Interviewer: The site on very short patch repair endonuclease offers a strand with backbone groups to hydrogen-bond, beside helices mixing greasy and charged side chains. How does a 90-residue minibinder satisfy both?

The target sequence is: MRKVKSRDTSLEKRFRSALFKRGLRFRKRSALPGNPDVVFPKERIVVFIDSCFWHGCPQHLRMPKSNRDYWEKKIAKNRRRDEEVNAYYISSEWTALRLWEHDLKENFEKCVASTERMVRAFREGKTKKER

The starting binder is: MKLNSIEFSIKGLFIKLYRKGDFIIIDVYGKNGKYLELSIPYKKDVKDEDLYEILLDDLEEEILKRVPKKYRKRFKIMFEISVEVLQEDE

The two are predicted to dock like this:
Amino acid sequence: MRKVKSRDTSLEKRFRSALFKRGLRFRKRSALPGNPDVVFPKERIVVFIDSCFWHGCPQHLRMPKSNRDYWEKKIAKNRRRDEEVNAYYISSEWTALRLWEHDLKENFEKCVASTERMVRAFREGKTKKER
Amino acid sequence: MKLNSIEFSIKGLFIKLYRKGDFIIIDVYGKNGKYLELSIPYKKDVKDEDLYEILLDDLEEEILKRVPKKYRKRFKIMFEISVEVLQEDE
């Protein structure tokens, strides 16, 4: 029986380190639903890094070959939990940004840069025409 | 190296922007499911840049009708940056 690891923390740590090096300050721990990977309290932005396996990425889901019923049920449970977390943020004052794990792996610098642009734009309160 | 999708939520809405073929697709979800599916061409494929900006402004205004007034500025920031990032190839 193949075991699947519950998380990949090195990519999350690299992402946070890169944001920090760009001069952004954030929290990596919170009481907020879903345990966001990055929290910007002043801007009210949370960032989630969604695992392609655990969150059922349509593009990159890799199903273990053995115990498929077990893994299908576990992935479905994670999807239902994601829906509950999303419902919280949709009703809240927070802006939730969701980045897929595969995007961080394939387009790391773009993910960091886009997050920085969004956070800094919220600090300035400026739209495209005002920038 | 290009980012293929961006997803975000703001008060009452969940927005997914993603590349598909010749377009960037914009799915807009609310409490009761998908409200809108819109598309824009890649800016590089549009000869008239002023027309592209009018198209983008019109699509943004269509979504803004569903955004509470208090949150429209935050939405514009997230949406406009998301489109810009997905338009960038490198």

Designer: Its first strand pairs with the target's backbone at Ala96 and Arg98, while its second helix lies against target Met118 and Phe122. All structures and outcomes here are computed, not measured.

Interviewer: Binder Glu84 forms salt bridges with target Arg117 and Arg131, and binder Glu88 with target Lys110 and Arg117. Does E84A/E88M affect binding?

Designer: It seems to: predicted binding weakens. Ala84 only grazes Arg117, and Met88 Lys110. This positive patch probably prefers acidic partners.

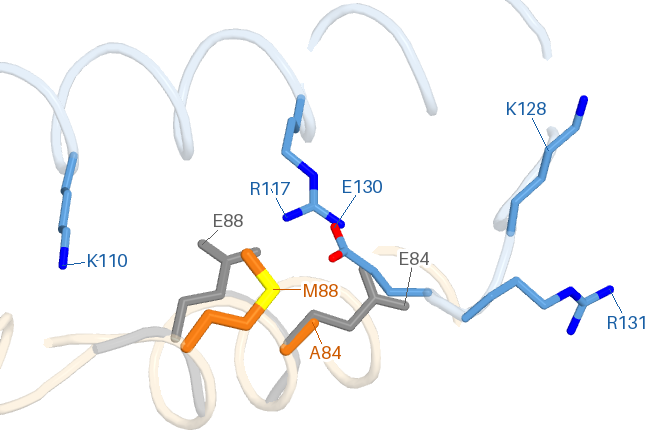
E84A/E88M near target Lys110, Arg117 and Arg131, with old side chains gray, new ones orange and target residues blue. Throughout, dashed lines are the polar contacts of just the one model drawn; the text goes by what most predictions agree on, which may be fewer bonds.

Interviewer: Is binding worse or better with L13I/E88S? Besides Glu88, this replaces binder Leu13, which brushes target Ile90.

Designer: Worse, in the prediction. Ile13 makes the same faint contact. Ser88 hydrogen-bonds to target Lys110, but a neutral hydroxyl may be a poor substitute for salt bridges.

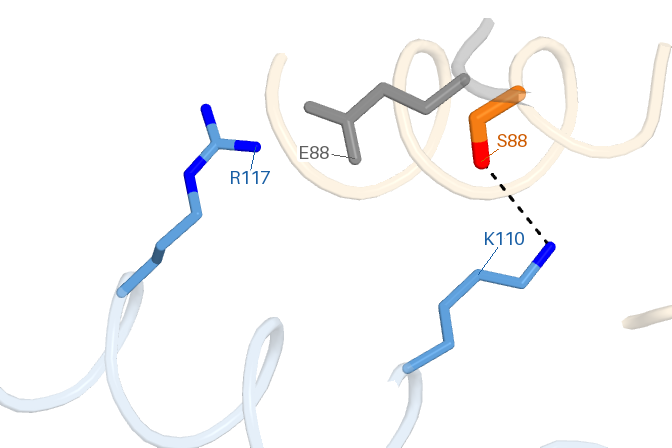
E88S beside target Lys110 and Arg117.

Interviewer: Binder Tyr71 hydrogen-bonds to target Glu93. Binder Arg74 bonds to target Thr95 and the Glu43 and Arg44 backbone, and rests on Phe122. Does Y71H/R74W lose or gain affinity?

Designer: It loses a great deal of predicted affinity, with no reliable placement on the target. Tryptophan probably cannot reproduce arginine's reach and hydrogen bonds, though either mutation could contribute.

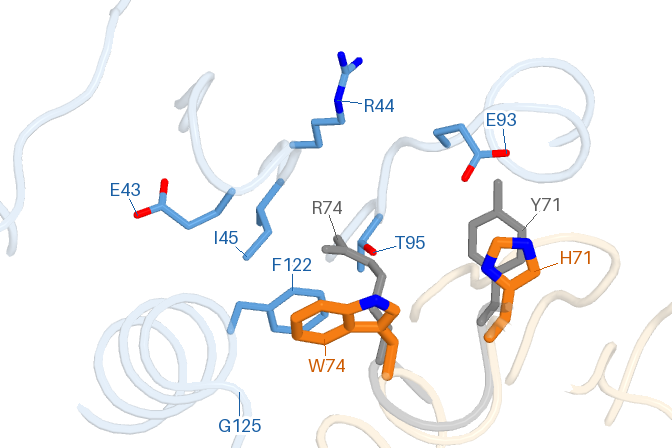
R74W and Y71H near target Glu43, Glu93, Thr95 and Phe122.

Interviewer: M1E/K11L/G12I/R74Y also replaces Arg74. Binder Met1 skims target Glu106, Asn107 and Lys110, while binder Lys11 and Gly12 bond to the target backbone at Ser91 and Ile90. Does the grip weaken or strengthen?

Designer: The modelled grip weakens sharply, and the pose is uncertain. Losing Arg74 or crowding the glycine's loop could each explain it.

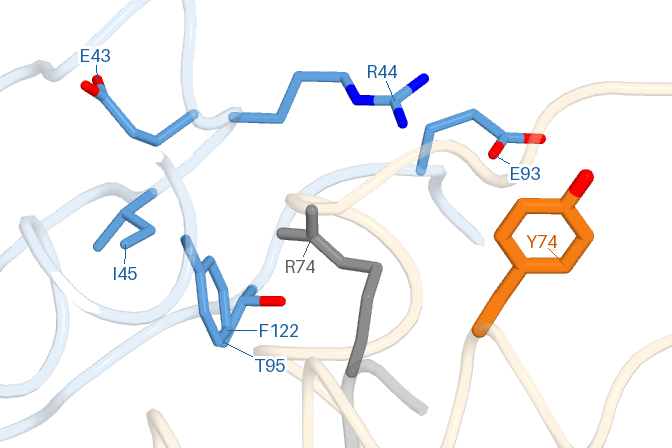
R74Y, laid onto the earlier design's pose, near target Glu43, Thr95 and Phe122.

Interviewer: Binder Ser9 pairs its backbone with target Ala96, and binder Lys31 has no lasting contact. Does S9I/K31E affect binding?

Designer: Predicted binding improves greatly, making this the best design so far. Ile9 keeps the pairing and nestles against target Asn86, Tyr89, Ile90 and Ala96, while Glu31 merely brushes Ile90. Isoleucine suits strands and plausibly fills a largely greasy hollow, though its effect isn't isolated.

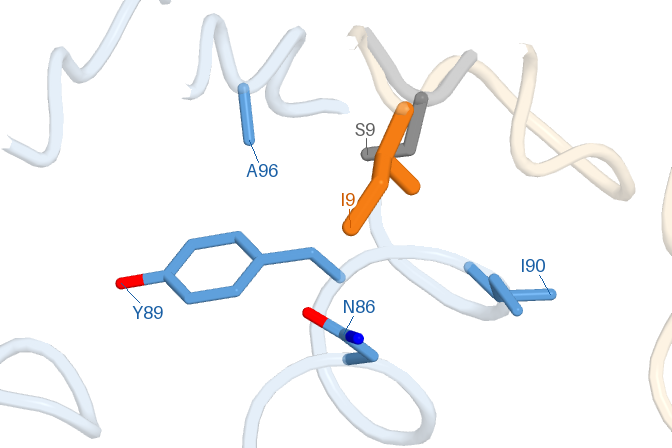
S9I among target Asn86, Tyr89, Ile90 and Ala96.

Interviewer: Binder Ser5 hydrogen-bonds to target Asp103, and binder Val85 leans on target Lys110 and Ser114. Is S5T/V85I worse or better?

Designer: It is predicted to be worse. Thr5 hardly reaches Asp103, and Ile85 keeps only Ser114. The extra bulk may fit poorly at either position.

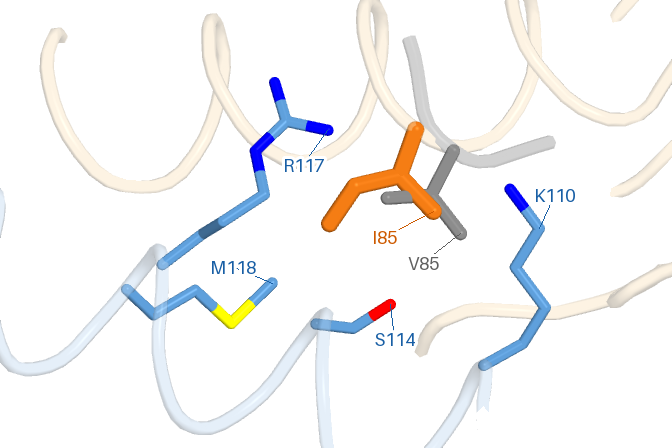
V85I near target Lys110 and Ser114.

Interviewer: I9S/L13G/E31K/S82A reverses the Ile9 and Glu31 mutations and changes binder Leu13 and Ser82, which graze target Ile90 and Met118 respectively. Is affinity lost or gained?

Designer: Much is lost, by prediction. Ser9 still bonds to target Ala96 but leaves the hollow unfilled, and Lys31 loses touch. Gly13 and Ala82 remain marginal. That supports a role for Ile9, although glycine could also loosen the binder's second strand.

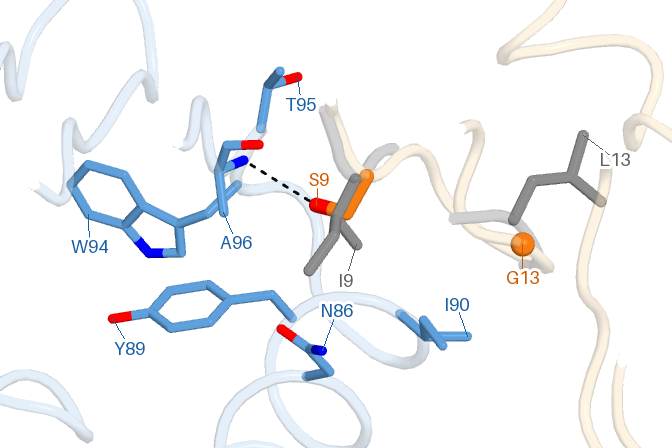
I9S and L13G near target Asn86, Tyr89, Ile90 and Ala96.

Interviewer: Binder Leu3 sits against target Asp103 and Lys110, near the lightly engaged Met1. Does M1G/L3V weaken or strengthen the grip?

Designer: It strengthens the computed grip and becomes the best design so far. Gly1's backbone bonds to target Lys110, and Val3 adds target Asn107 to leucine's contacts. Smaller residues may let the tail settle closer, even though binder Glu88 loses its bridge to target Arg117.

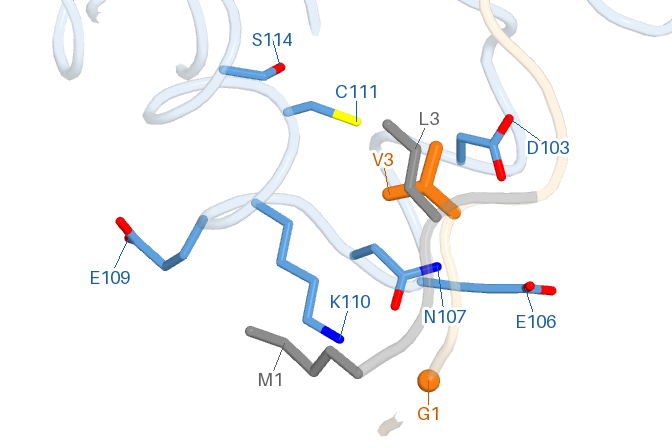
L3V and M1G near target Asp103, Asn107 and Lys110.

Interviewer: Binder Leu59 has no regular target partner, and binder Lys76 lies against target Thr127. Does L59V/K76E affect binding?

Designer: It doesn't appear to in the prediction, so neither mutation is kept. Val59 stays clear and Glu76 just skims Thr127, suggesting that contact matters little.

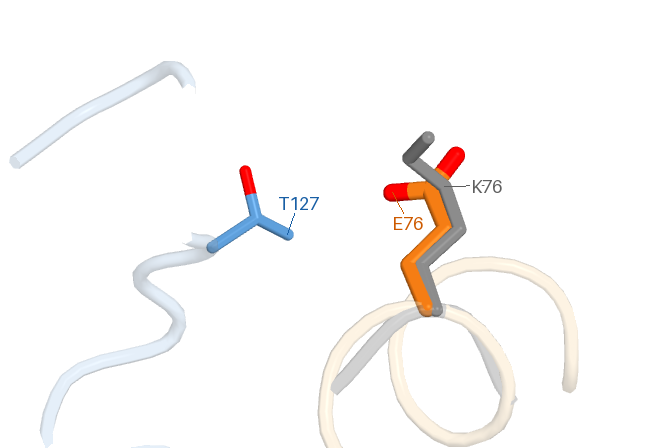
K76E beside target Thr127.

Interviewer: V3I/F8E/Y71F/E84F changes binder Val3 in that tail, Phe8 grazing target Ala96 and Leu97, Tyr71 against target Glu93, and Glu84 bridging to target Arg117. Worse or better?

Designer: Far worse in the model, with no trustworthy pose. Removing the salt bridge or putting a charge in the pairing strand might be responsible, but the mutations can't be separated.

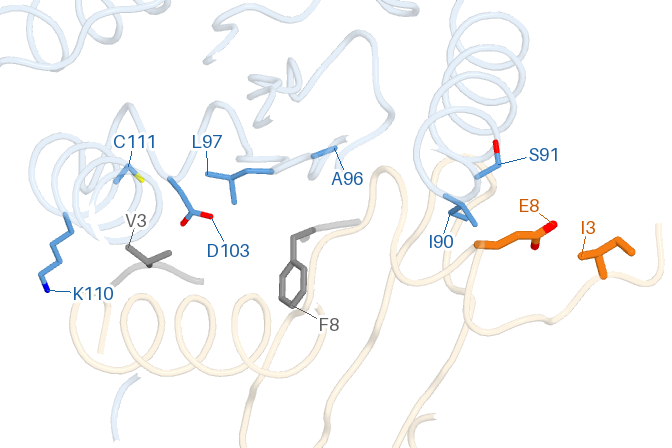
V3I and F8E, laid onto the earlier design's pose, near target Ala96, Leu97, Asp103 and Lys110.

Interviewer: Does R74L/E84Q lose or gain affinity? Binder Arg74 currently bonds to target Glu43 and Thr95, and Glu84 still bridges to target Arg117.

Designer: Predicted affinity falls steeply. Leu74 keeps target Phe122 but neither hydrogen bond, and Gln84 offers Arg117 only a neutral hydrogen bond. The binder's tail also loses bonds to target Asp103 and Lys110. Greasy contact alone seems insufficient at position 74.

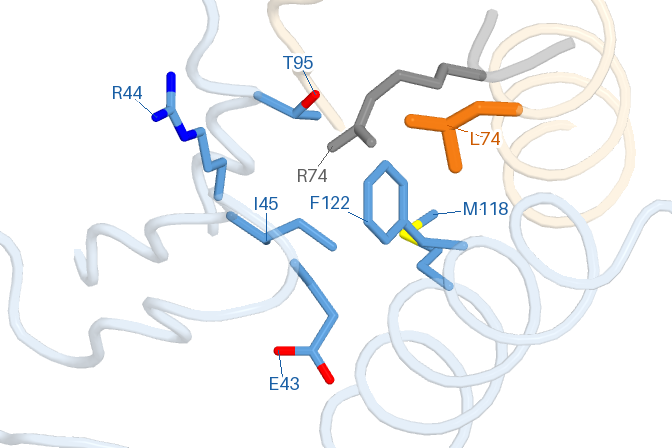
R74L near target Glu43, Thr95 and Phe122.

Interviewer: Binder Glu7 pairs with target Arg98's backbone and hydrogen-bonds to Trp100, but lies near the target's like-charged Asp50. Binder Ile10 rests on target Thr95. Does E7Q/I10V weaken or strengthen the grip?

Designer: It weakens the predicted grip. Gln7 keeps the pairing but loses Trp100, Val10 scarcely reaches Thr95, and the tail's contacts with target Asp103 slip. Those losses may outweigh any relief from repulsion.

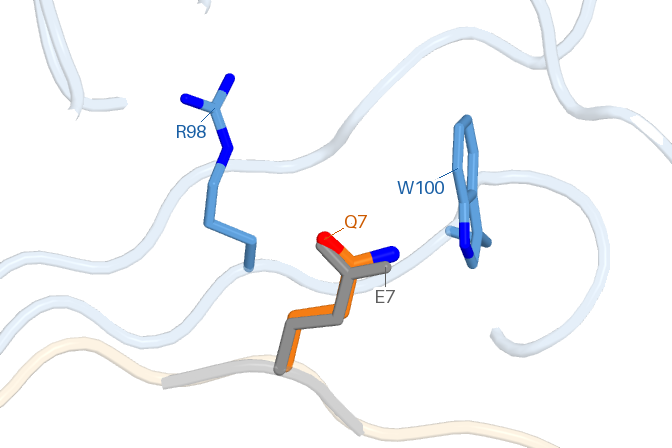
E7Q beside target Arg98 and Trp100.

Interviewer: Does I25E/K76E affect binding? Binder Ile25 makes no persistent target contact, and Lys76 adjoins target Thr127.

Designer: It seems to: modelled binding weakens. Glu25 stays off the target and Glu76 keeps Thr127, so contacts don't explain it. Since K76E was tolerated earlier, I suspect Glu25 disturbs the binder's own fold.

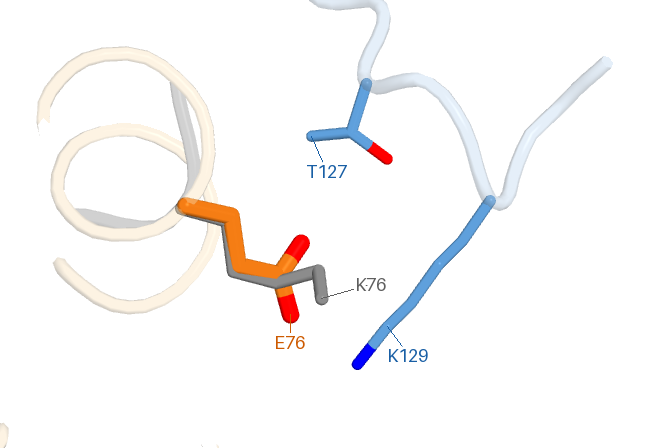
K76E near target Thr127 and Lys129.

Interviewer: Binder Glu53 bridges to target Lys128, and binder Glu90 brushes target Lys110. Is E53L/E90Q worse or better?

Designer: Neither; predicted binding is about unchanged, and the mutant is set aside. Both new residues lose touch with the target. Exposed charge pairs at the rim probably contribute little.

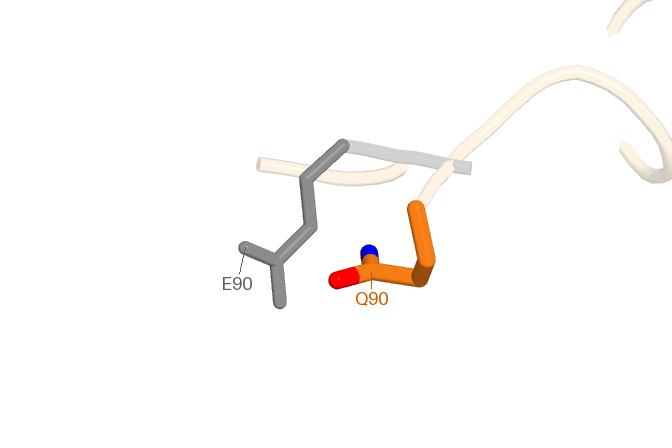
E90Q, with the old binder laid onto the new pose and no target residue close enough to draw.

Interviewer: Binder Asn4 and Ser5 bond to target Asp103, Ile10 touches target Thr95, and Val85 now only skims target Ser114 and Arg117. Does N4D/S5G/I10V/V85T lose or gain affinity?

Designer: It gains predicted affinity and is now the best design so far. Asp4 meets target Trp100 and hydrogen-bonds to His102. It and Gly5 keep backbone bonds to Asp103, despite the neighbouring like charges. Thr85 bonds to target Lys110 and Ser114, while Val10 has little contact. Binder Ile6 also settles onto target Leu97 and Leu99. The new polar contacts plausibly help, but no mutation earns sole credit.

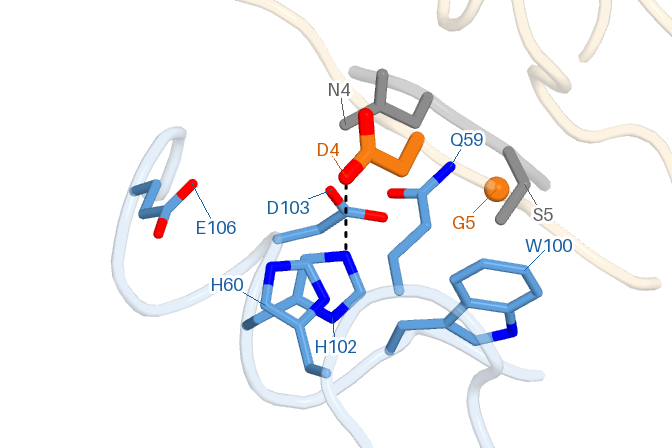
N4D and S5G near target Trp100, His102 and Asp103.

Interviewer: Binder Lys11 lies along target Ser91 and bonds to its backbone, and binder Ser82 grazes target Met118. Does K11Y/S82Y weaken or strengthen the grip?

Designer: The predicted grip is far weaker, and no dependable pose emerges. Either ring could crowd the interface, particularly where a small serine sat.

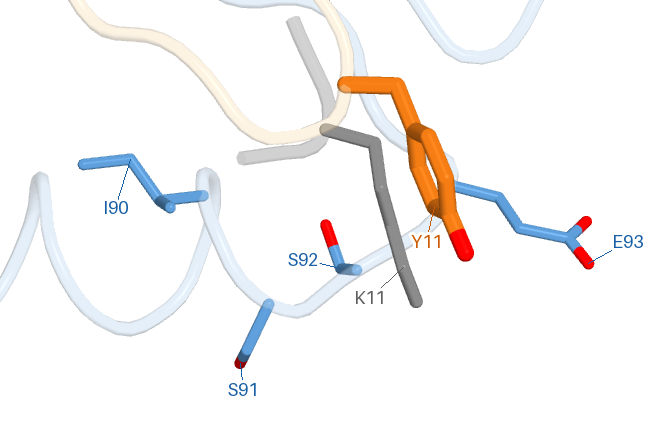
K11Y near target Ile90, Ser91 and Glu93.

Interviewer: Binder Gly5 bonds to target Asp103, Ile9 fills its hollow, Phe14 covers target Asn86 and Ile90, and Tyr18 meets target Trp100. Does G5I/I9L/F14M/Y18K affect binding?

Designer: Predicted binding weakens. Ile5 keeps its backbone bond and reaches Trp100, but Leu9 loses target Tyr89, Met14 loses Ile90 and Lys18 loses Trp100. Binder Ile6 also leaves target Leu97 and Leu99. Shape seems to matter as well as greasiness.

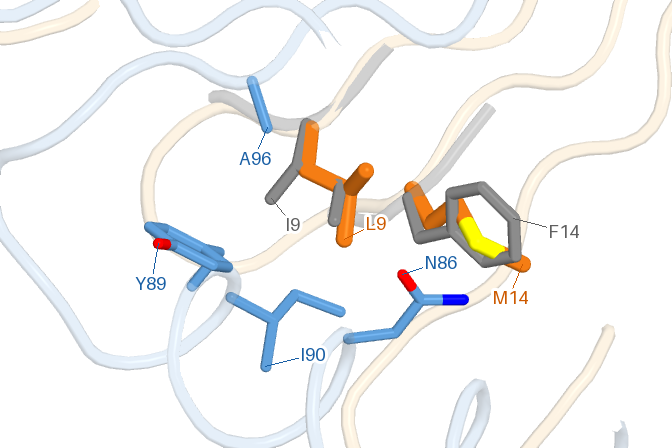
I9L and F14M near target Asn86, Tyr89, Ile90 and Ala96.

Interviewer: Is Y71H/R74L worse or better? Binder Tyr71 still rests on target Glu93, and Arg74 engages target Glu43, Thr95 and Phe122.

Designer: Worse, as modelled. His71 hardly contacts Glu93, and Leu74 again retains only Phe122. A new salt bridge from binder Lys11 to Glu93 apparently cannot make up for the lost hydrogen bonds.

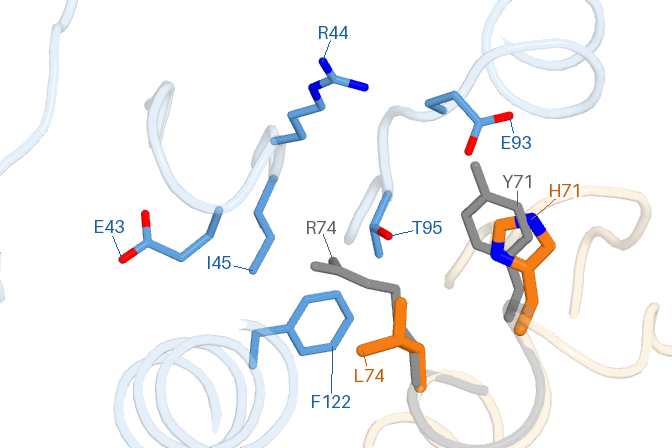
R74L and Y71H near target Glu43, Glu93, Thr95 and Phe122.

Interviewer: Binder Gly1 now just brushes target Asn107, and binder Lys2's backbone bonds to it. The binder's Asp50 and Leu55 have no stable target contact. Does G1M/K2S/D50K/L55I lose or gain affinity?

Designer: Neither, by prediction, so it isn't kept. Ser2 preserves the backbone bond, which needs no particular side chain. Met1 grazes target Asn107 and Lys110, and the other two stay clear.

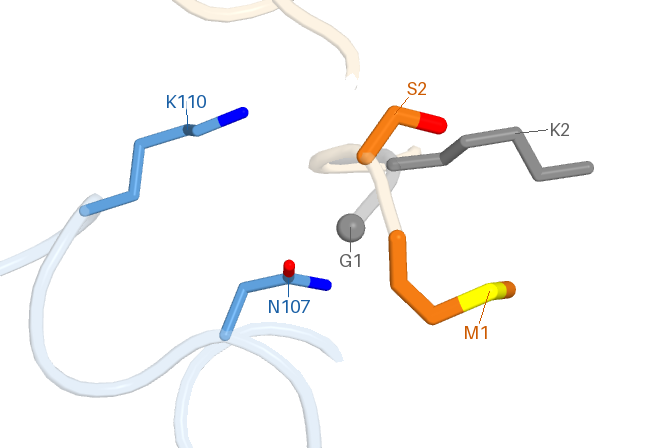
K2S and G1M near target Asn107 and Lys110.

Interviewer: Which design comes out best overall?

Designer: The one combining S9I/K31E, M1G/L3V and N4D/S5G/I10V/V85T. It has a confidently modelled interface and is predicted to bind far better than the starting design.

Its sequence is: GKVDGIEFIVKGLFIKLYRKGDFIIIDVYGENGKYLELSIPYKKDVKDEDLYEILLDDLEEEILKRVPKKYRKRFKIMFEISVETLQEDE

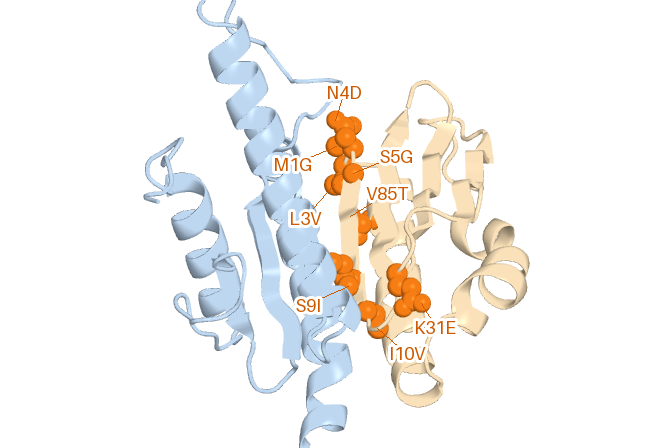
The final complex, with the target pale blue, the binder pale orange and side chains that differ from the start as orange spheres.

Interviewer: So what does this target want from a binder?

Designer: The predictions favor a strand paired with target Ala96 and Arg98, carrying isoleucine at binder position 9 for the hollow by target Tyr89 and Ile90. Around it, they favor Glu7 and Tyr18 for target Trp100, Phe14 for target Ile90, and a Lys11 and Gly12 loop bonded to the target's backbone. In the binder's tail, compact Val3, Asp4 and Gly5 suit the surface around target His102 and Asp103.

On the binder's helix, they favor Arg74 bonding to target Glu43 and Thr95, with greasy Ile77, Met78 and Ile81 over target Met118 and Phe122. Acidic Glu84 and Glu88 suit target Arg117 and Lys110, and small, polar Thr85 suits target Ser114.

Most of these preferences are inferred from mutations made together. With that caution, the predictions argue against replacing Arg74, neutralizing the acids at 7, 84 and 88, adding bulky rings at 11 and 82, or putting a charge at 25.